# Substitutions in an antibody Fv against an Lcl C-terminal domain

Our target is an Lcl C-terminal domain-containing protein from Xanthomonadales.

Target sequence: MLTLKIHPEGTVDIGIDSPAAGITVSAPAPLLPPKLEWSATLCDGKSVDYAAAEKACAALGEGWRLPTRMELESILDLTRHNPAIDTVRFPDTKSDWYWTSTPCSWAPSCAWIVSFDRGDAGHNDRYGKACVRAVRVVSAGQ

Starting Fv: VH: QVQLKESGPGILQPSQTLSLTCSFSGFSLSRVGVLISWIRQPSGKGLEWLAHINWQDNKLYNPSLKSRLKISKDTSNNQVFLKITSVDTADTATYYCVQIAESYWGQGTSVTVSS VL: DIVLTQSPGSLAVSLGQRATISCRASESLLYDGDNYLHWYQQKPGQPPKLLIYRASNRASGIPDRFSGSGSRTDFTLTINPVEADDVATYYCQQLYEEPFTFGAGTKLEIK

Every structure and binding outcome here is computed, not measured.

## VH G33R

We begin in CDR-H1, numbering sequentially along each chain. The starting design, our running best, has no reliable pose, so we cannot say what VH G33 touches. Relative to it, G33R seems to disfavor complex formation in the model. The pose stays uncertain.

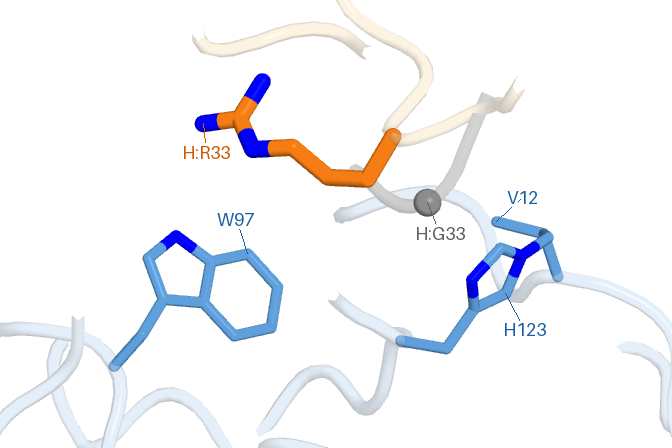
VH G33R near target W97 and H123, with the old binder overlaid on the new pose, the old side chain gray, the new one orange and the target blue. Throughout, dashed lines are the polar contacts of just the one model drawn; the text follows the consensus of the predictions, so the two can differ.

## VH Q56H and VH I100V

Next we alter CDR-H2 and CDR-H3, again with no known contacts. Benchmarked against the running best, the pair ranks lower for predicted binding. Neither the imidazole nor the shorter side chain can be placed dependably.

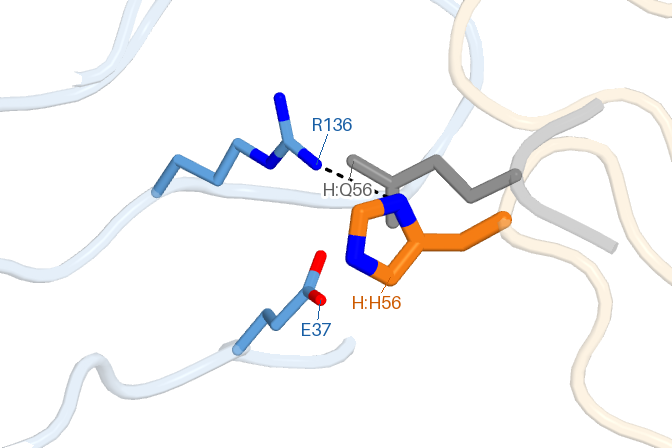
VH Q56H near target E37 and R136, with the old binder overlaid.

## VH V32Y and VL L95V

Here a CDR-H1 side chain grows and a CDR-L3 one shrinks, both without established partners. This candidate gives a predicted affinity loss. No trustworthy pose tells us why.

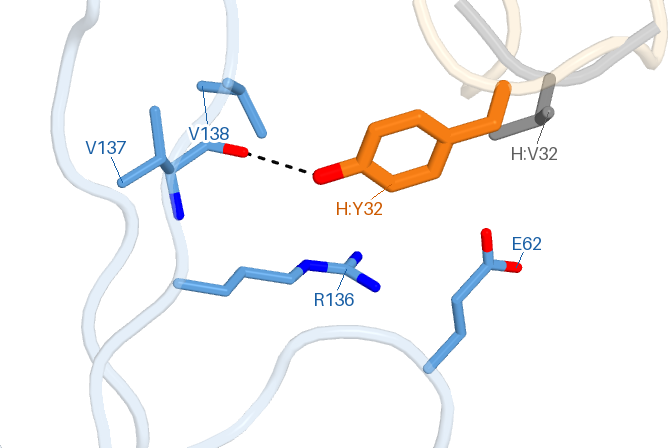
VH V32Y near target E62, R136 and V138, with the old binder overlaid.

## VL F100Y

Now we add a hydroxyl to a CDR-L3 ring whose contacts are unknown. Under F100Y, modelled binding is worse, and the docking remains unresolved.

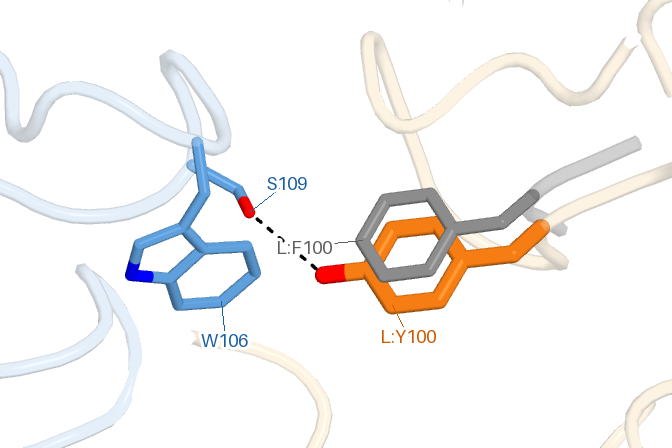
VL F100Y near target W106 and S109.

## VH V32P

Proline constrains the CDR-H1 backbone at a valine we still cannot place. V32P is likely a setback for predicted binding, with no firm contacts to interpret.

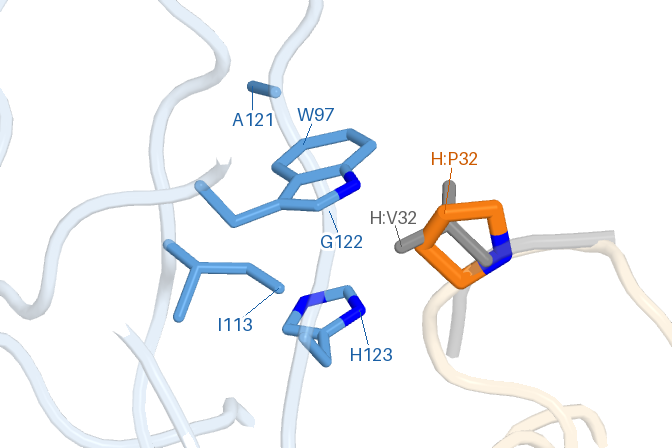
VH V32P near target W97, I113 and G122.

## VH N54G and VH L60P

Two CDR-H2 residues with undetermined contacts become flexible glycine and rigid proline. With this pair, computed binding weakens. The pose is again unreliable.

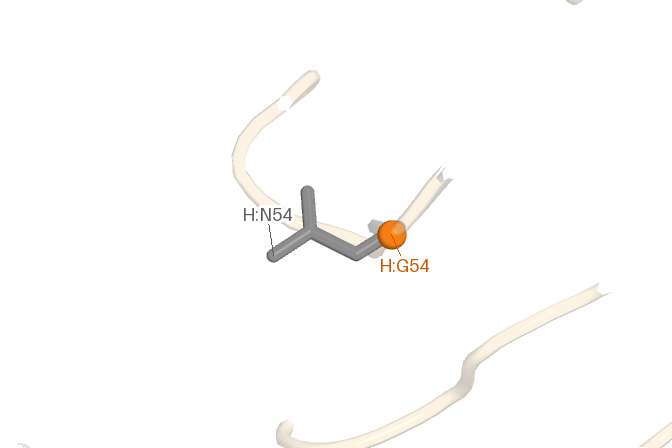
VH N54G, with the old binder overlaid and no target residue close enough to draw.

## VH L35F and VL Y31V

We add a ring to CDR-H1 and remove one from CDR-L1, neither with a known partner. Relative to the running best, the pair is predicted to disfavor complex formation. No credible interface emerges, and we keep the starting design.

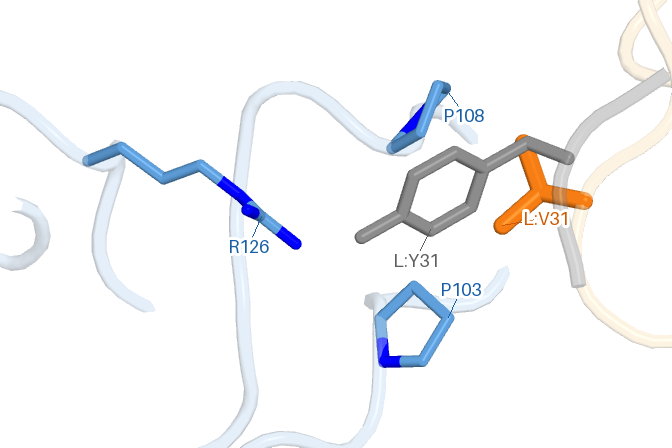
VL Y31V near target P103, P108 and R126.

## VH A101K

In CDR-H3, an alanine with no assignable contacts becomes a long, positive lysine. Benchmarked against the running best, A101K ranks far higher for predicted binding, and we carry it forward.

Now we have a pose to read. VH K101 lies against target W106 and H123, hydrogen-bonds to H123 and forms a salt bridge with target D125. Lysine probably suits this spot because its hydrocarbon stem can rest on rings while its amine reaches polar partners.

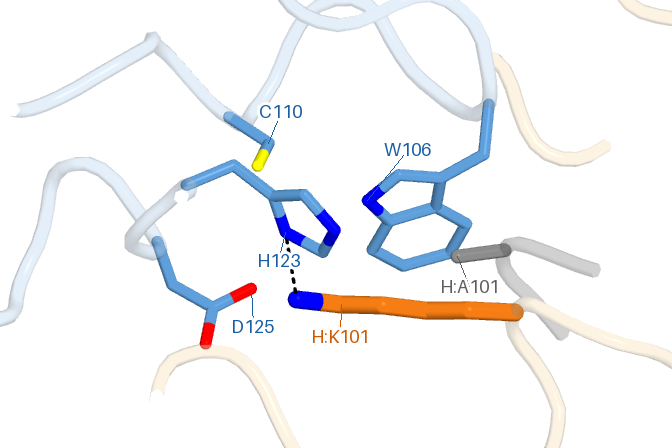
VH A101K near target W106, H123 and D125.

## VL Y96W

In CDR-L3, VL Y96 rests on target P108. Swapping it for tryptophan gives a large predicted affinity loss.

The indole still meets P108, and elsewhere VH H52 gains packing on target Y127, so the contacts do not explain the drop. Perhaps the larger ring fits poorly within its own loop.

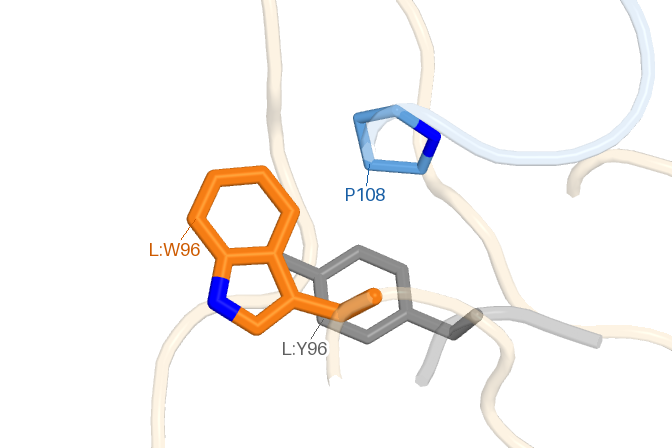
VL Y96W beside target P108.

## VH L60I and VH K101G

VH L60, in CDR-H2, leans on target Y127, while VH K101 engages target W106, H123 and D125. Under these substitutions, predicted binding is worse.

Isoleucine keeps the Y127 contact, but glycine only grazes W106 and loses the hydrogen bond and salt bridge. The missing lysine is the plausible cause, though the pair does not isolate it.

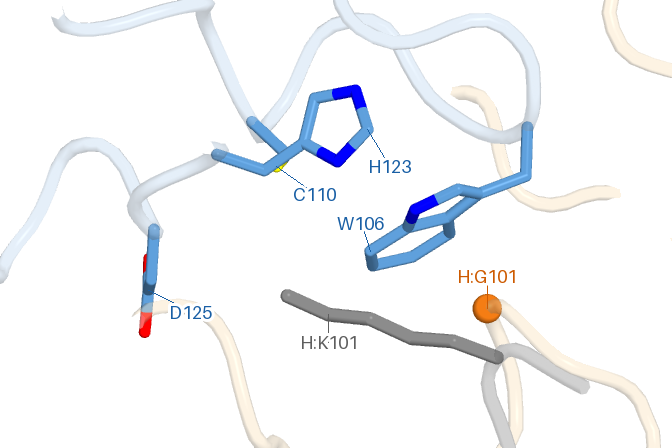
VH K101G near target W106, H123 and D125.

## VH V32P with K101 in place

We revisit VH V32, which we now see nestled against target W97, I113 and G122. V32P is likely a large setback for modelled binding.

Proline keeps only W97. It probably covers this nonpolar patch less well and may distort CDR-H1.

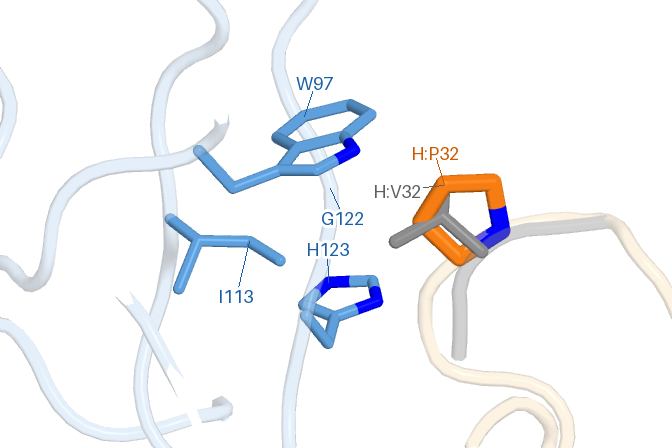
VH V32P near target W97, I113 and G122.

## VH L35D and VH K101G

VH L35 touches target W106, as does VH K101, which also bonds to target H123 and D125. With both replaced, predicted binding weakens.

Glycine again hardly reaches W106, and the new aspartate sits close to D125. We have traded a salt bridge for likely repulsion, though we cannot divide the cost between the substitutions.

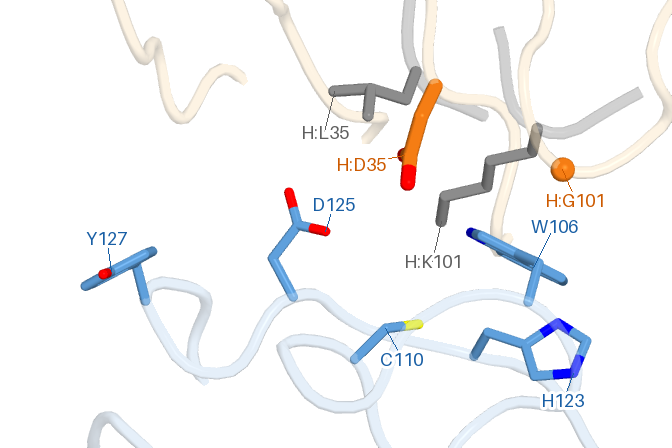
VH L35D and K101G near target W106, H123 and D125.

## VH N58S and VL D34N

VH N58, in CDR-H2, contacts target Y127, while VL D34, in CDR-L1, has no consistent partner. Relative to the running best, the pair seems to favor complex formation in the model, and we keep both.

Serine still meets Y127, and VL N34 stays unengaged. The gains lie nearby: VH H52 packs against target Y127, VH L35 meets D125, and VH N54 hydrogen-bonds to N124. A smaller side chain may let CDR-H2 settle closer, but removing a negative charge could also matter.

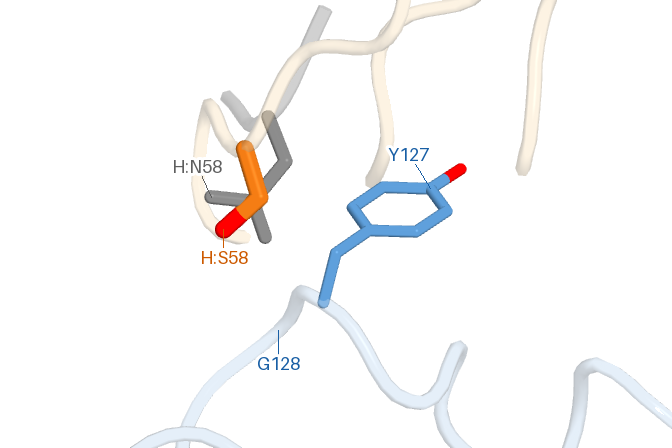
VH N58S near target Y127 and G128.

## VH G33H and VL Y96V

VH G33 just brushes target H123, and VL Y96 sits on target P108. Benchmarked against the running best, this candidate ranks far lower for predicted binding.

Histidine reaches target G122, but valine nearly loses P108. Despite new bonds to the target backbone, VH H52 lets go of target Y127 and VH W55 loses its bond to N124. Crowding in CDR-H1, the lost ring, or both could be responsible.

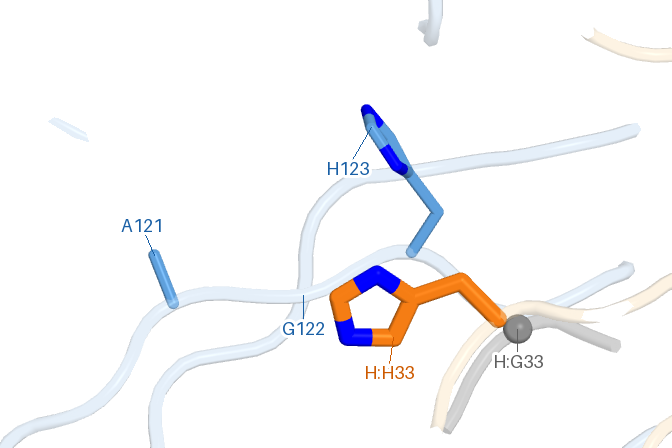
VH G33H near target A121, G122 and H123.

## VH L35F and VH N54I

VH L35 fits against target W106 and D125, and VH N54 hydrogen-bonds to target N124 and D125. Replacing both gives a large predicted affinity loss.

The pose itself becomes unreliable. Isoleucine's side chain cannot make those bonds, and phenylalanine may be too bulky, but neither is tested alone.

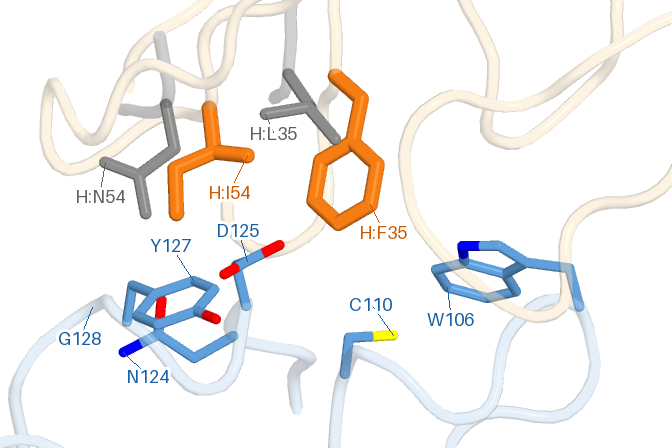
VH L35F and N54I near target W106, N124 and D125.

## VH I100Y and VL E98P

VH I100 packs against target W106, and VL E98, in CDR-L3, hydrogen-bonds to target S109. Under this pair, modelled binding is better, and it becomes the running best.

Surprisingly, both new residues touch only lightly: tyrosine at W106, proline at target S109 and Y127. VH S58 and VL Y36 gain bonds to the target backbone at Y127 and C104, while VH H52 loses Y127. The contacts give no clear explanation, though proline may steady the loop.

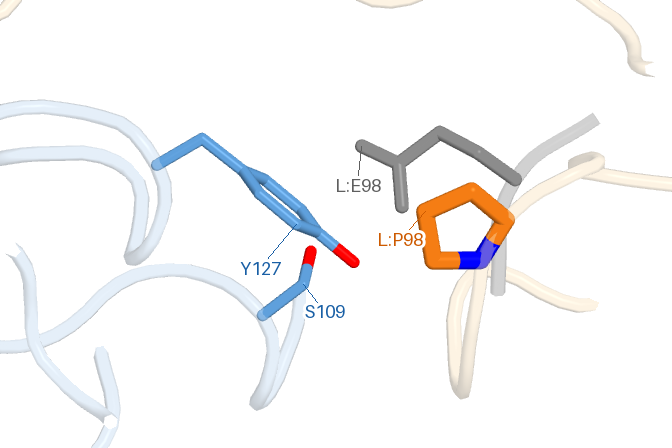
VL E98P near target S109 and Y127.

## VL L95S and VL F100Y

In CDR-L3, VL L95 lies on target W106 and A107, while VL F100 skims target S109. This pair is likely a setback for predicted binding.

Serine bonds to the W106 backbone and tyrosine to S109, but the leucine's packing is gone. Polar groups must shed water to make such bonds, so they may not repay the lost nonpolar contact.

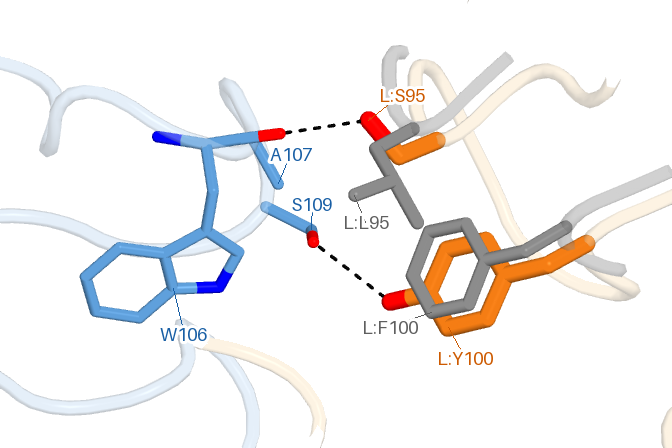
VL L95S and F100Y near target W106, A107 and S109.

## What this target wants

The best design carries VH N58S, I100Y and A101K with VL D34N and E98P. It has a confidently modelled interface and is predicted to bind far better than the start.

Final Fv: VH: QVQLKESGPGILQPSQTLSLTCSFSGFSLSRVGVLISWIRQPSGKGLEWLAHINWQDSKLYNPSLKSRLKISKDTSNNQVFLKITSVDTADTATYYCVQYKESYWGQGTSVTVSS VL: DIVLTQSPGSLAVSLGQRATISCRASESLLYDGNNYLHWYQQKPGQPPKLLIYRASNRASGIPDRFSGSGSRTDFTLTINPVEADDVATYYCQQLYEPPFTFGAGTKLEIK

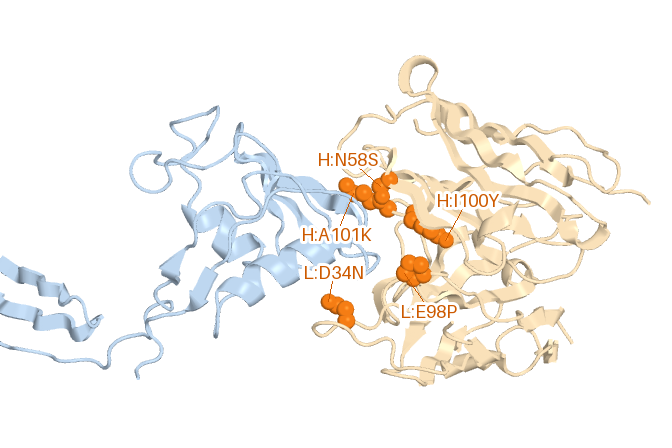
The whole final complex, with the target pale blue, the binder pale orange and the substituted side chains as orange spheres.

The predictions favor lysine at VH 101, the only substitution to help on its own. In the final model it packs on target W106 and bonds to H123, although the D125 salt bridge no longer appears.

Along the target loop from P103 to P108, they favor aromatic and aliphatic packing from VL Y31, Y36, L95 and Y96, with VL Y36, H38 and R54 bonding to the target backbone. Around target N124 and D125, they favor hydrogen bonding from VH N54, W55 and Q56. VH S58 bonds to the backbone of target Y127, VH L60 rests on that residue, and VH V32 covers target W97.

The predictions argue against proline at VH 32 and tryptophan at VL 96. More tentatively, since the evidence comes from pairs or uncertain poses, they discourage glycine at VH 101, bulk at VH 33, acid or an aromatic ring at VH 35, a nonpolar VH 54, and smaller side chains at VL 95 and 96.